Biochemist: A phenylalanine, set in a short stretch rich in aromatic residues, marks this site on an archaeal protein containing a bacterial pleckstrin homology domain. The target sequence is: MDMGFFSKNDIRMEEDAFIFKSKYFSYEIPYTDIKDVKLRDDIDLGRMITGTSGALSHYGNFKNDDYGSYDVIFHVTAKLLIVLEFGEEKHVVFNMGNVESTKDFYKKLKGKARLL

The starting nanobody is: QVQLVESGGGLVQAGGSLRLSCAASGRYFSPNIMGWFRQAQGKEREFVATINLYDGSTYYTNSVKGRFTISRDDATNTVYLQMNSLKPEDTAIYYCAARRYDFGAPLRSPSEVDYWGQGTQVTVSS

Structural biologist: Every structure and binding change here is computed, not measured. Numbering runs sequentially along each chain, not by an antibody scheme. The binder's CDR1 pairs with the target strand running through that phenylalanine, Phe25, while CDR3 reaches Thr50, Asn61 and Asp71.

Biochemist: The template, our best design so far, begins as that nanobody. What does mutating its tyrosine 54 to phenylalanine do to predicted binding?

Structural biologist: Little. Either ring at this CDR2 position rests against the target's Ser22 and Lys23, so the hydroxyl seems dispensable. The template keeps tyrosine.

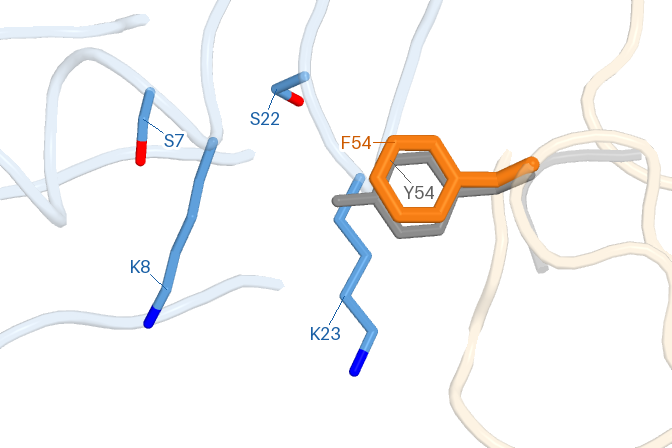
Tyrosine 54 to phenylalanine near target Ser22 and Lys23, with the old side chain gray, the new one orange and target residues blue. Throughout, dashed lines are the polar contacts of just the one model drawn; the text follows the consensus of the predictions, so the two can differ.

Biochemist: Does serine 30 to isoleucine, in CDR1, lose affinity?

Structural biologist: No, it gains predicted affinity. The backbone hydrogen bond to target Ser26 persists, and isoleucine adds packing against Ser26 and Tyr27, probably reinforcing the strand pairing. Nearby, binder Tyr28 gains a hydrogen bond to target Asp33, though binder Asp102 loses one to Thr50. Ile30 joins the template.

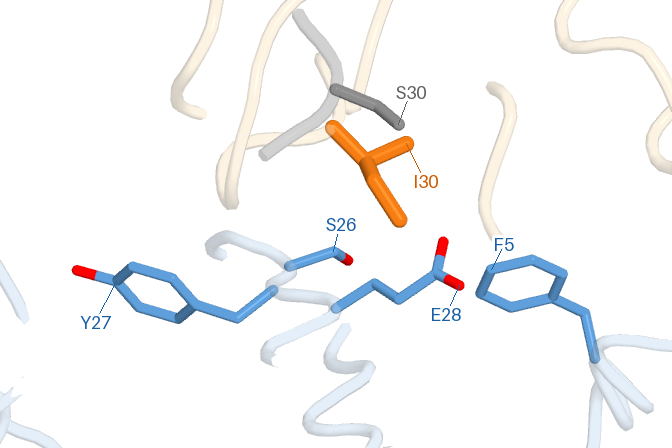
Serine 30 to isoleucine beside target Ser26, Tyr27 and Glu28.

Biochemist: Would phenylalanine 103 to asparagine outcompete the template?

Structural biologist: Plausibly not; they look evenly matched in the model. This CDR3 ring lies against target Tyr24, Thr50, Gly51, Tyr59 and Gly60, whereas asparagine makes no lasting contact. That packing apparently contributes little. The template is unchanged.

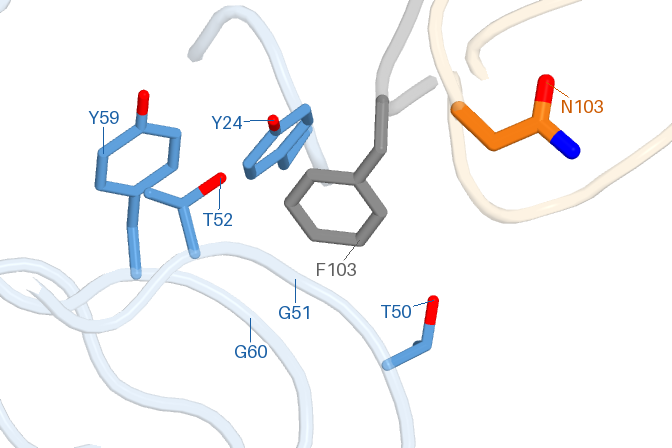
Phenylalanine 103 to asparagine near target Tyr24, Thr50 and Tyr59.

Biochemist: Do leucine 53 to phenylalanine and tyrosine 101 to arginine together make a better or a worse binder?

Structural biologist: A far worse one, by prediction, with no reliable docking. Leu53 in CDR2 has no steady contact, but Tyr101 in CDR3 touches target Phe25 and Thr50 and hydrogen-bonds to Asn61 and Asp71. Losing that ring is the likelier cause, but this round cannot separate the mutations. Neither is kept.

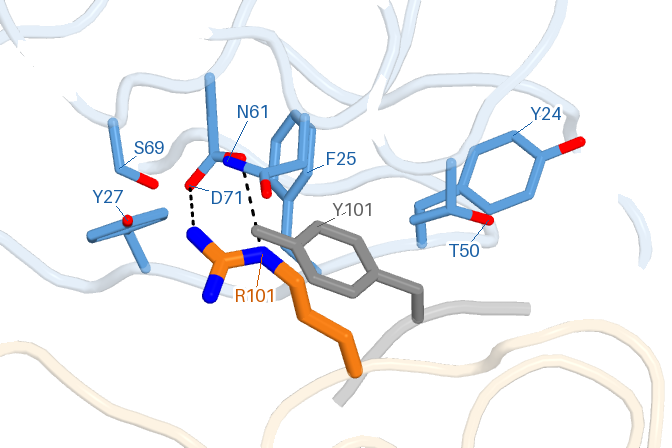
Tyrosine 101 to arginine among target Phe25, Thr50, Asn61 and Asp71.

Biochemist: Does tyrosine 54 to aspartate with arginine 100 to glycine improve binding, or is it a liability?

Structural biologist: It's a severe predicted liability, leaving the binder's placement uncertain. The pair removes both the ring against target Ser22 and Lys23 and a CDR3 salt bridge to target Asp71. Either loss could matter, and both mutations are dropped.

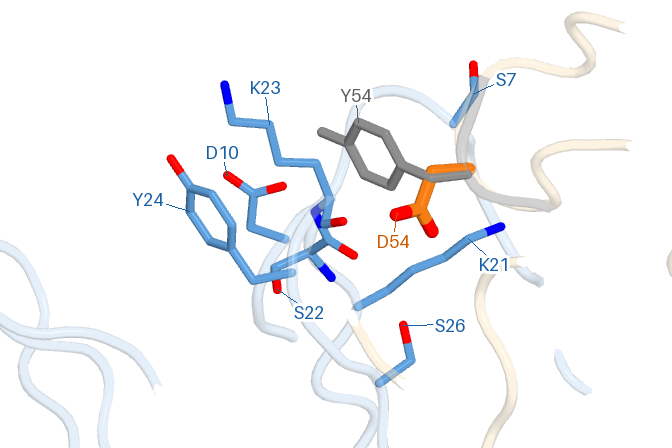
Tyrosine 54 to aspartate, laid onto the template's pose, near target Ser22 and Lys23.

Biochemist: What is expected for binding with asparagine 32 to alanine?

Structural biologist: Decline. Asn32 in CDR1 hydrogen-bonds to target Ser26 and the backbone of Ser22 and Lys23, and leans on Phe25. Alanine only grazes Tyr24, and neighboring binder residues lose some packing. It is probably too small to replace what it removes, so it is not kept.

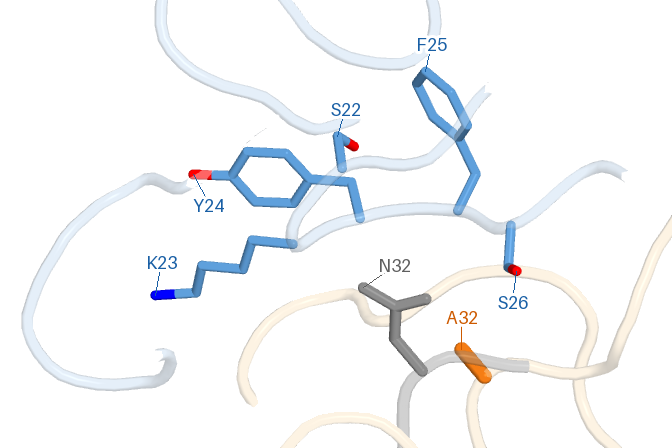
Asparagine 32 to alanine beside target Ser22 through Ser26.

Biochemist: Does tyrosine 28 to glutamate cost affinity?

Structural biologist: Yes, predicted affinity falls sharply, and no convincing complex forms. Tyr28 in CDR1 pairs its backbone with target Glu28 and nestles among Ile29, Pro30, Asp33, Phe86, Gly87 and Lys90. Glutamate would strip out the ring and bring negative charge near Asp33. Tyrosine stays.

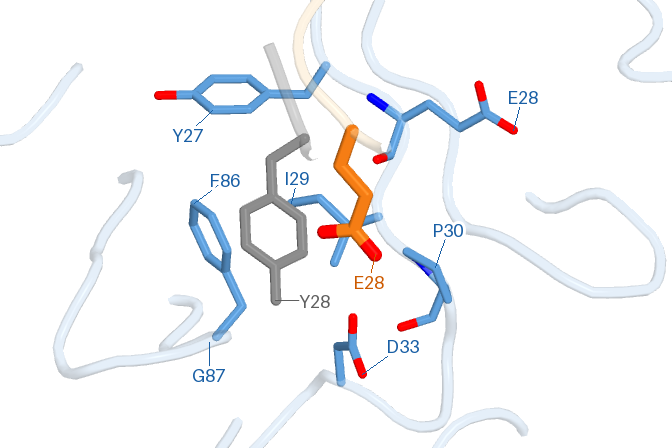
Tyrosine 28 to glutamate, laid onto the template's pose, near target Ile29, Asp33 and Phe86.

Biochemist: Would tyrosine 28 to methionine beat the template for the target?

Structural biologist: No, it would plausibly lose by a wide margin; the model cannot place it with confidence. Methionine is uncharged and hydrophobic, but lacks the flat ring and the hydroxyl that reaches target Asp33. Greasiness alone seems insufficient, and the template stands.

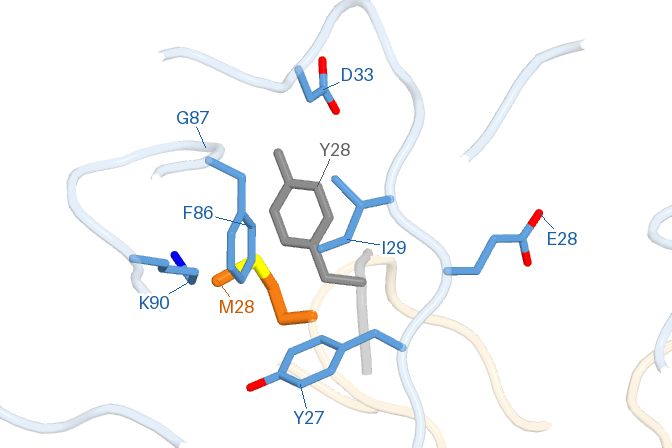
Tyrosine 28 to methionine, laid onto the template's pose, near target Ile29, Phe86 and Lys90.

Biochemist: Is the binder better or worse with tyrosine 54 to glutamine?

Structural biologist: Much worse in the prediction, with no dependable binding mode. Since phenylalanine is tolerated, a flexible amide probably cannot replace the ring's broad face against target Ser22 and Lys23. We retain tyrosine.

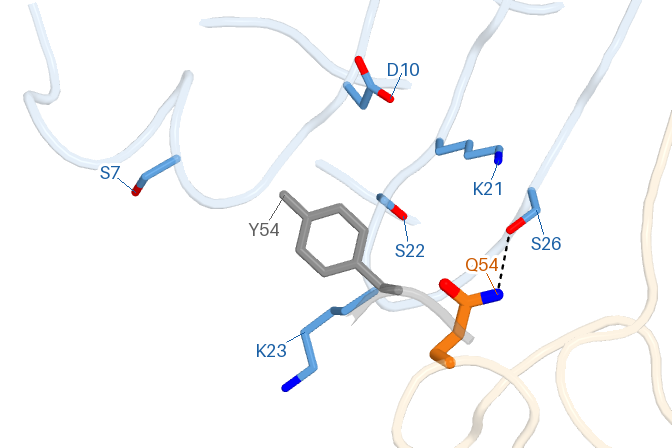
Tyrosine 54 to glutamine near target Lys21, Ser22 and Lys23.

Biochemist: Is tyrosine 28 to glutamine a help or a liability?

Structural biologist: A large predicted liability, again without a trustworthy pose. Glutamine is neutral, so charge alone is unlikely to explain the glutamate result. All three replacements lack the ring that sits by target Pro30 and Phe86. The template is unchanged.

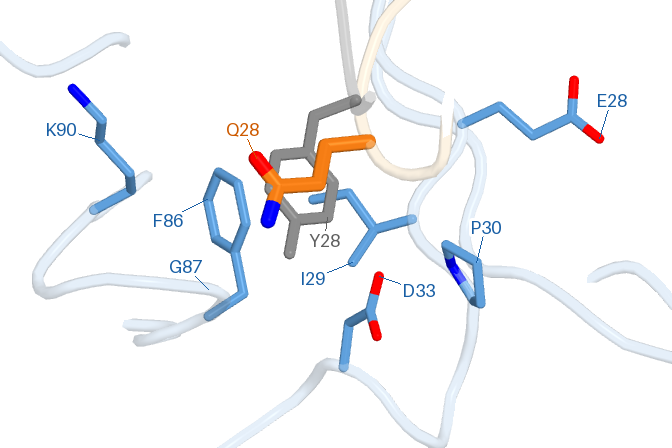
Tyrosine 28 to glutamine near target Pro30, Asp33 and Phe86.

Biochemist: Give me a word for the modelled effect of tyrosine 54 to valine.

Structural biologist: Decline, and a steep one, with the docking unresolved. Valine is hydrophobic but short and branched, and presumably cannot cover target Ser22 and Lys23 as a ring does. It is discarded.

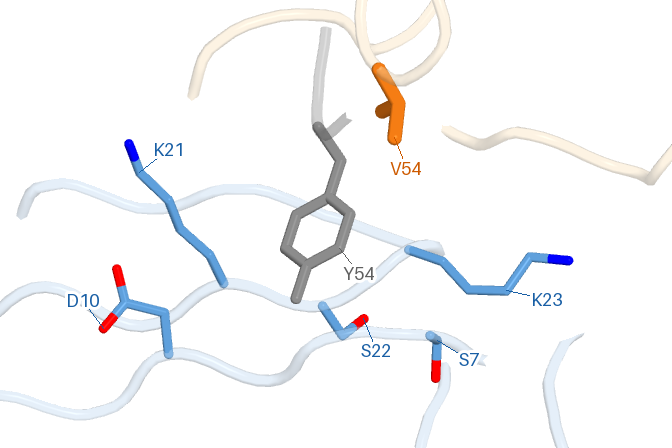
Tyrosine 54 to valine near target Ser22 and Lys23.

Biochemist: Does asparagine 32 to isoleucine weaken binding?

Structural biologist: No, binding is predicted to strengthen. Isoleucine gives up asparagine's hydrogen bonds and packs against target Tyr24 and Phe25. Taken with alanine, this suggests that filling the space by those rings matters more than polarity. Binder Asp102 regains its hydrogen bond to Thr50, while Tyr28 loses its bond to Asp33. Ile32 enters the template.

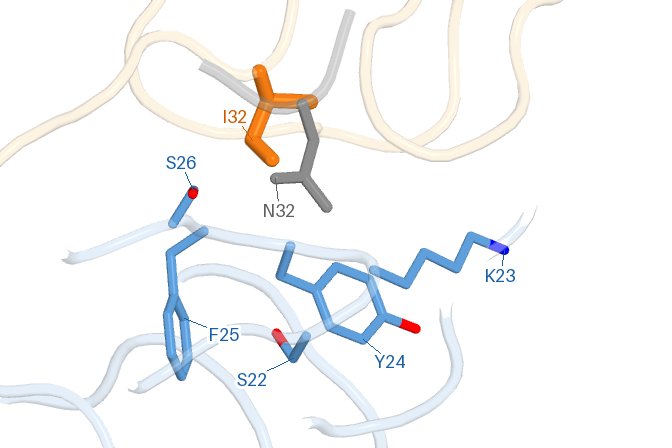
Asparagine 32 to isoleucine beside target Tyr24 and Phe25.

Biochemist: Would aspartate 102 to tryptophan plus alanine 105 to serine, both in CDR3, outcompete the template?

Structural biologist: Yes, in the model it plausibly would. Trp102 preserves the backbone hydrogen bonds to target Tyr24 and Thr50, and adds packing against Lys23 and Tyr24. Binder Ile32 now touches Lys23 too, and Tyr54 hydrogen-bonds to the backbone of target Lys8. Position 105 has no steady contact either way, so tryptophan is the likelier contributor, though this round does not isolate it. Both are carried forward.

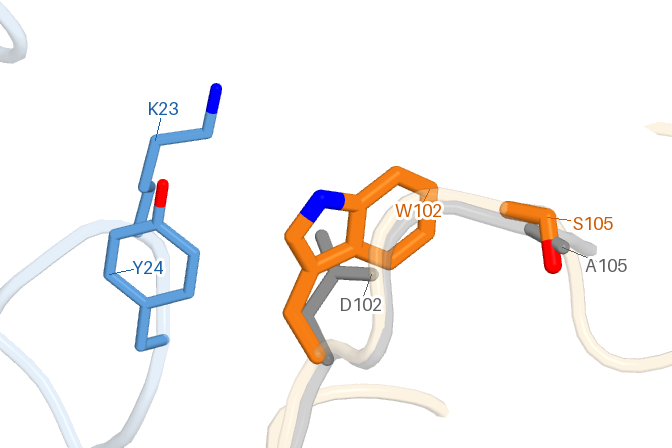
Aspartate 102 to tryptophan and alanine 105 to serine, with target Lys23 and Tyr24.

Biochemist: On this template, does tyrosine 54 to phenylalanine give a better or a worse binder?

Structural biologist: Neither; predicted binding stays comparable. The hydrogen bond to target Lys8 disappears, but the ring contacts Lys8, Ser22 and Lys23. Again the hydroxyl looks optional. Tyrosine remains.

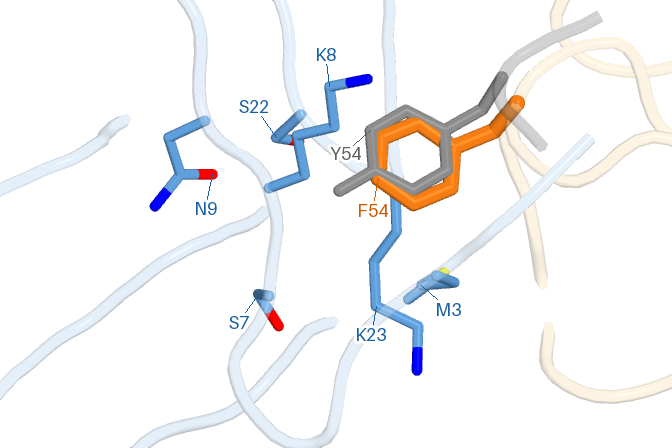
Tyrosine 54 to phenylalanine near target Lys8, Ser22 and Lys23.

Biochemist: And tyrosine 54 to aspartate on its own: improvement or liability?

Structural biologist: A liability, the model says. Aspartate hydrogen-bonds to target Ser7 and still touches Lys23, but loses Ser22 and the bond to Lys8. Even with lysines nearby, negative charge apparently cannot make up for the ring. The template stands.

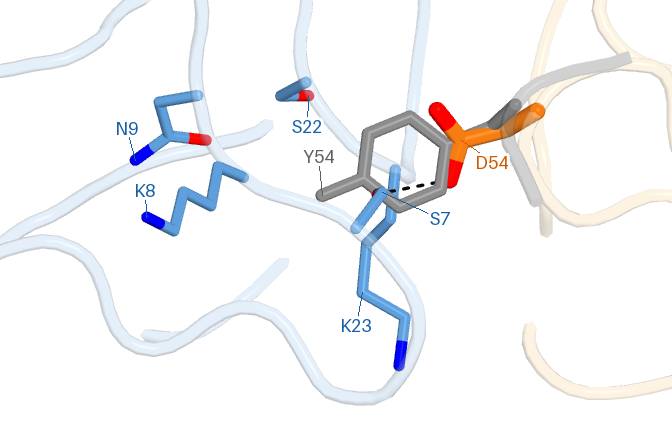
Tyrosine 54 to aspartate near target Ser7, Lys8 and Lys23.

Biochemist: Which design comes out best overall?

Structural biologist: The one carrying Ile30, Ile32, Trp102 and Ser105. Its interface is confidently modelled, and it is predicted to bind far better than the starting nanobody. Its sequence is: QVQLVESGGGLVQAGGSLRLSCAASGRYFIPIIMGWFRQAQGKEREFVATINLYDGSTYYTNSVKGRFTISRDDATNTVYLQMNSLKPEDTAIYYCAARRYWFGSPLRSPSEVDYWGQGTQVTVSS

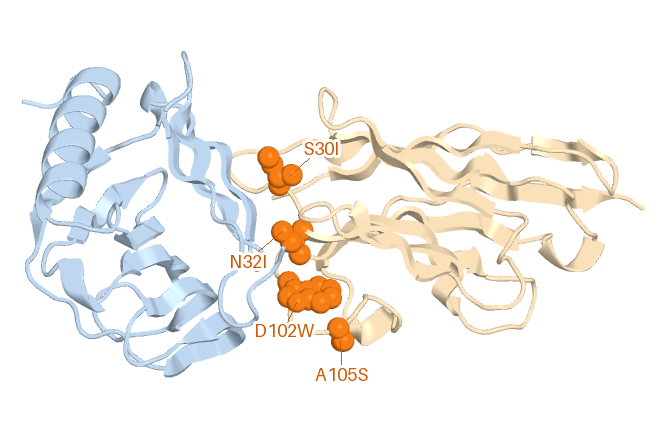
The final complex, with the target pale blue, the binder pale orange and side chains that differ from the start as orange spheres.

Biochemist: So what does this target want from a binder?

Structural biologist: The predictions favor backbone pairing with target Ser26 and Glu28, supported by hydrophobic bulk: isoleucine at binder positions 30 and 32, and probably tryptophan at 102, against the target stretch from Lys23 to Glu28. They favor tyrosine at binder position 28, and either tyrosine or phenylalanine at 54.

Binder Arg100 and Tyr101 both engage target Asp71 and look worth keeping, though each is changed only alongside another mutation. Binder Arg27 forms a salt bridge with target Asp33 but is untested, while position 103 can spare its ring. Avoid shrinking position 32 to alanine, and avoid replacing the rings at 28 or 54 with acidic, amide or aliphatic side chains.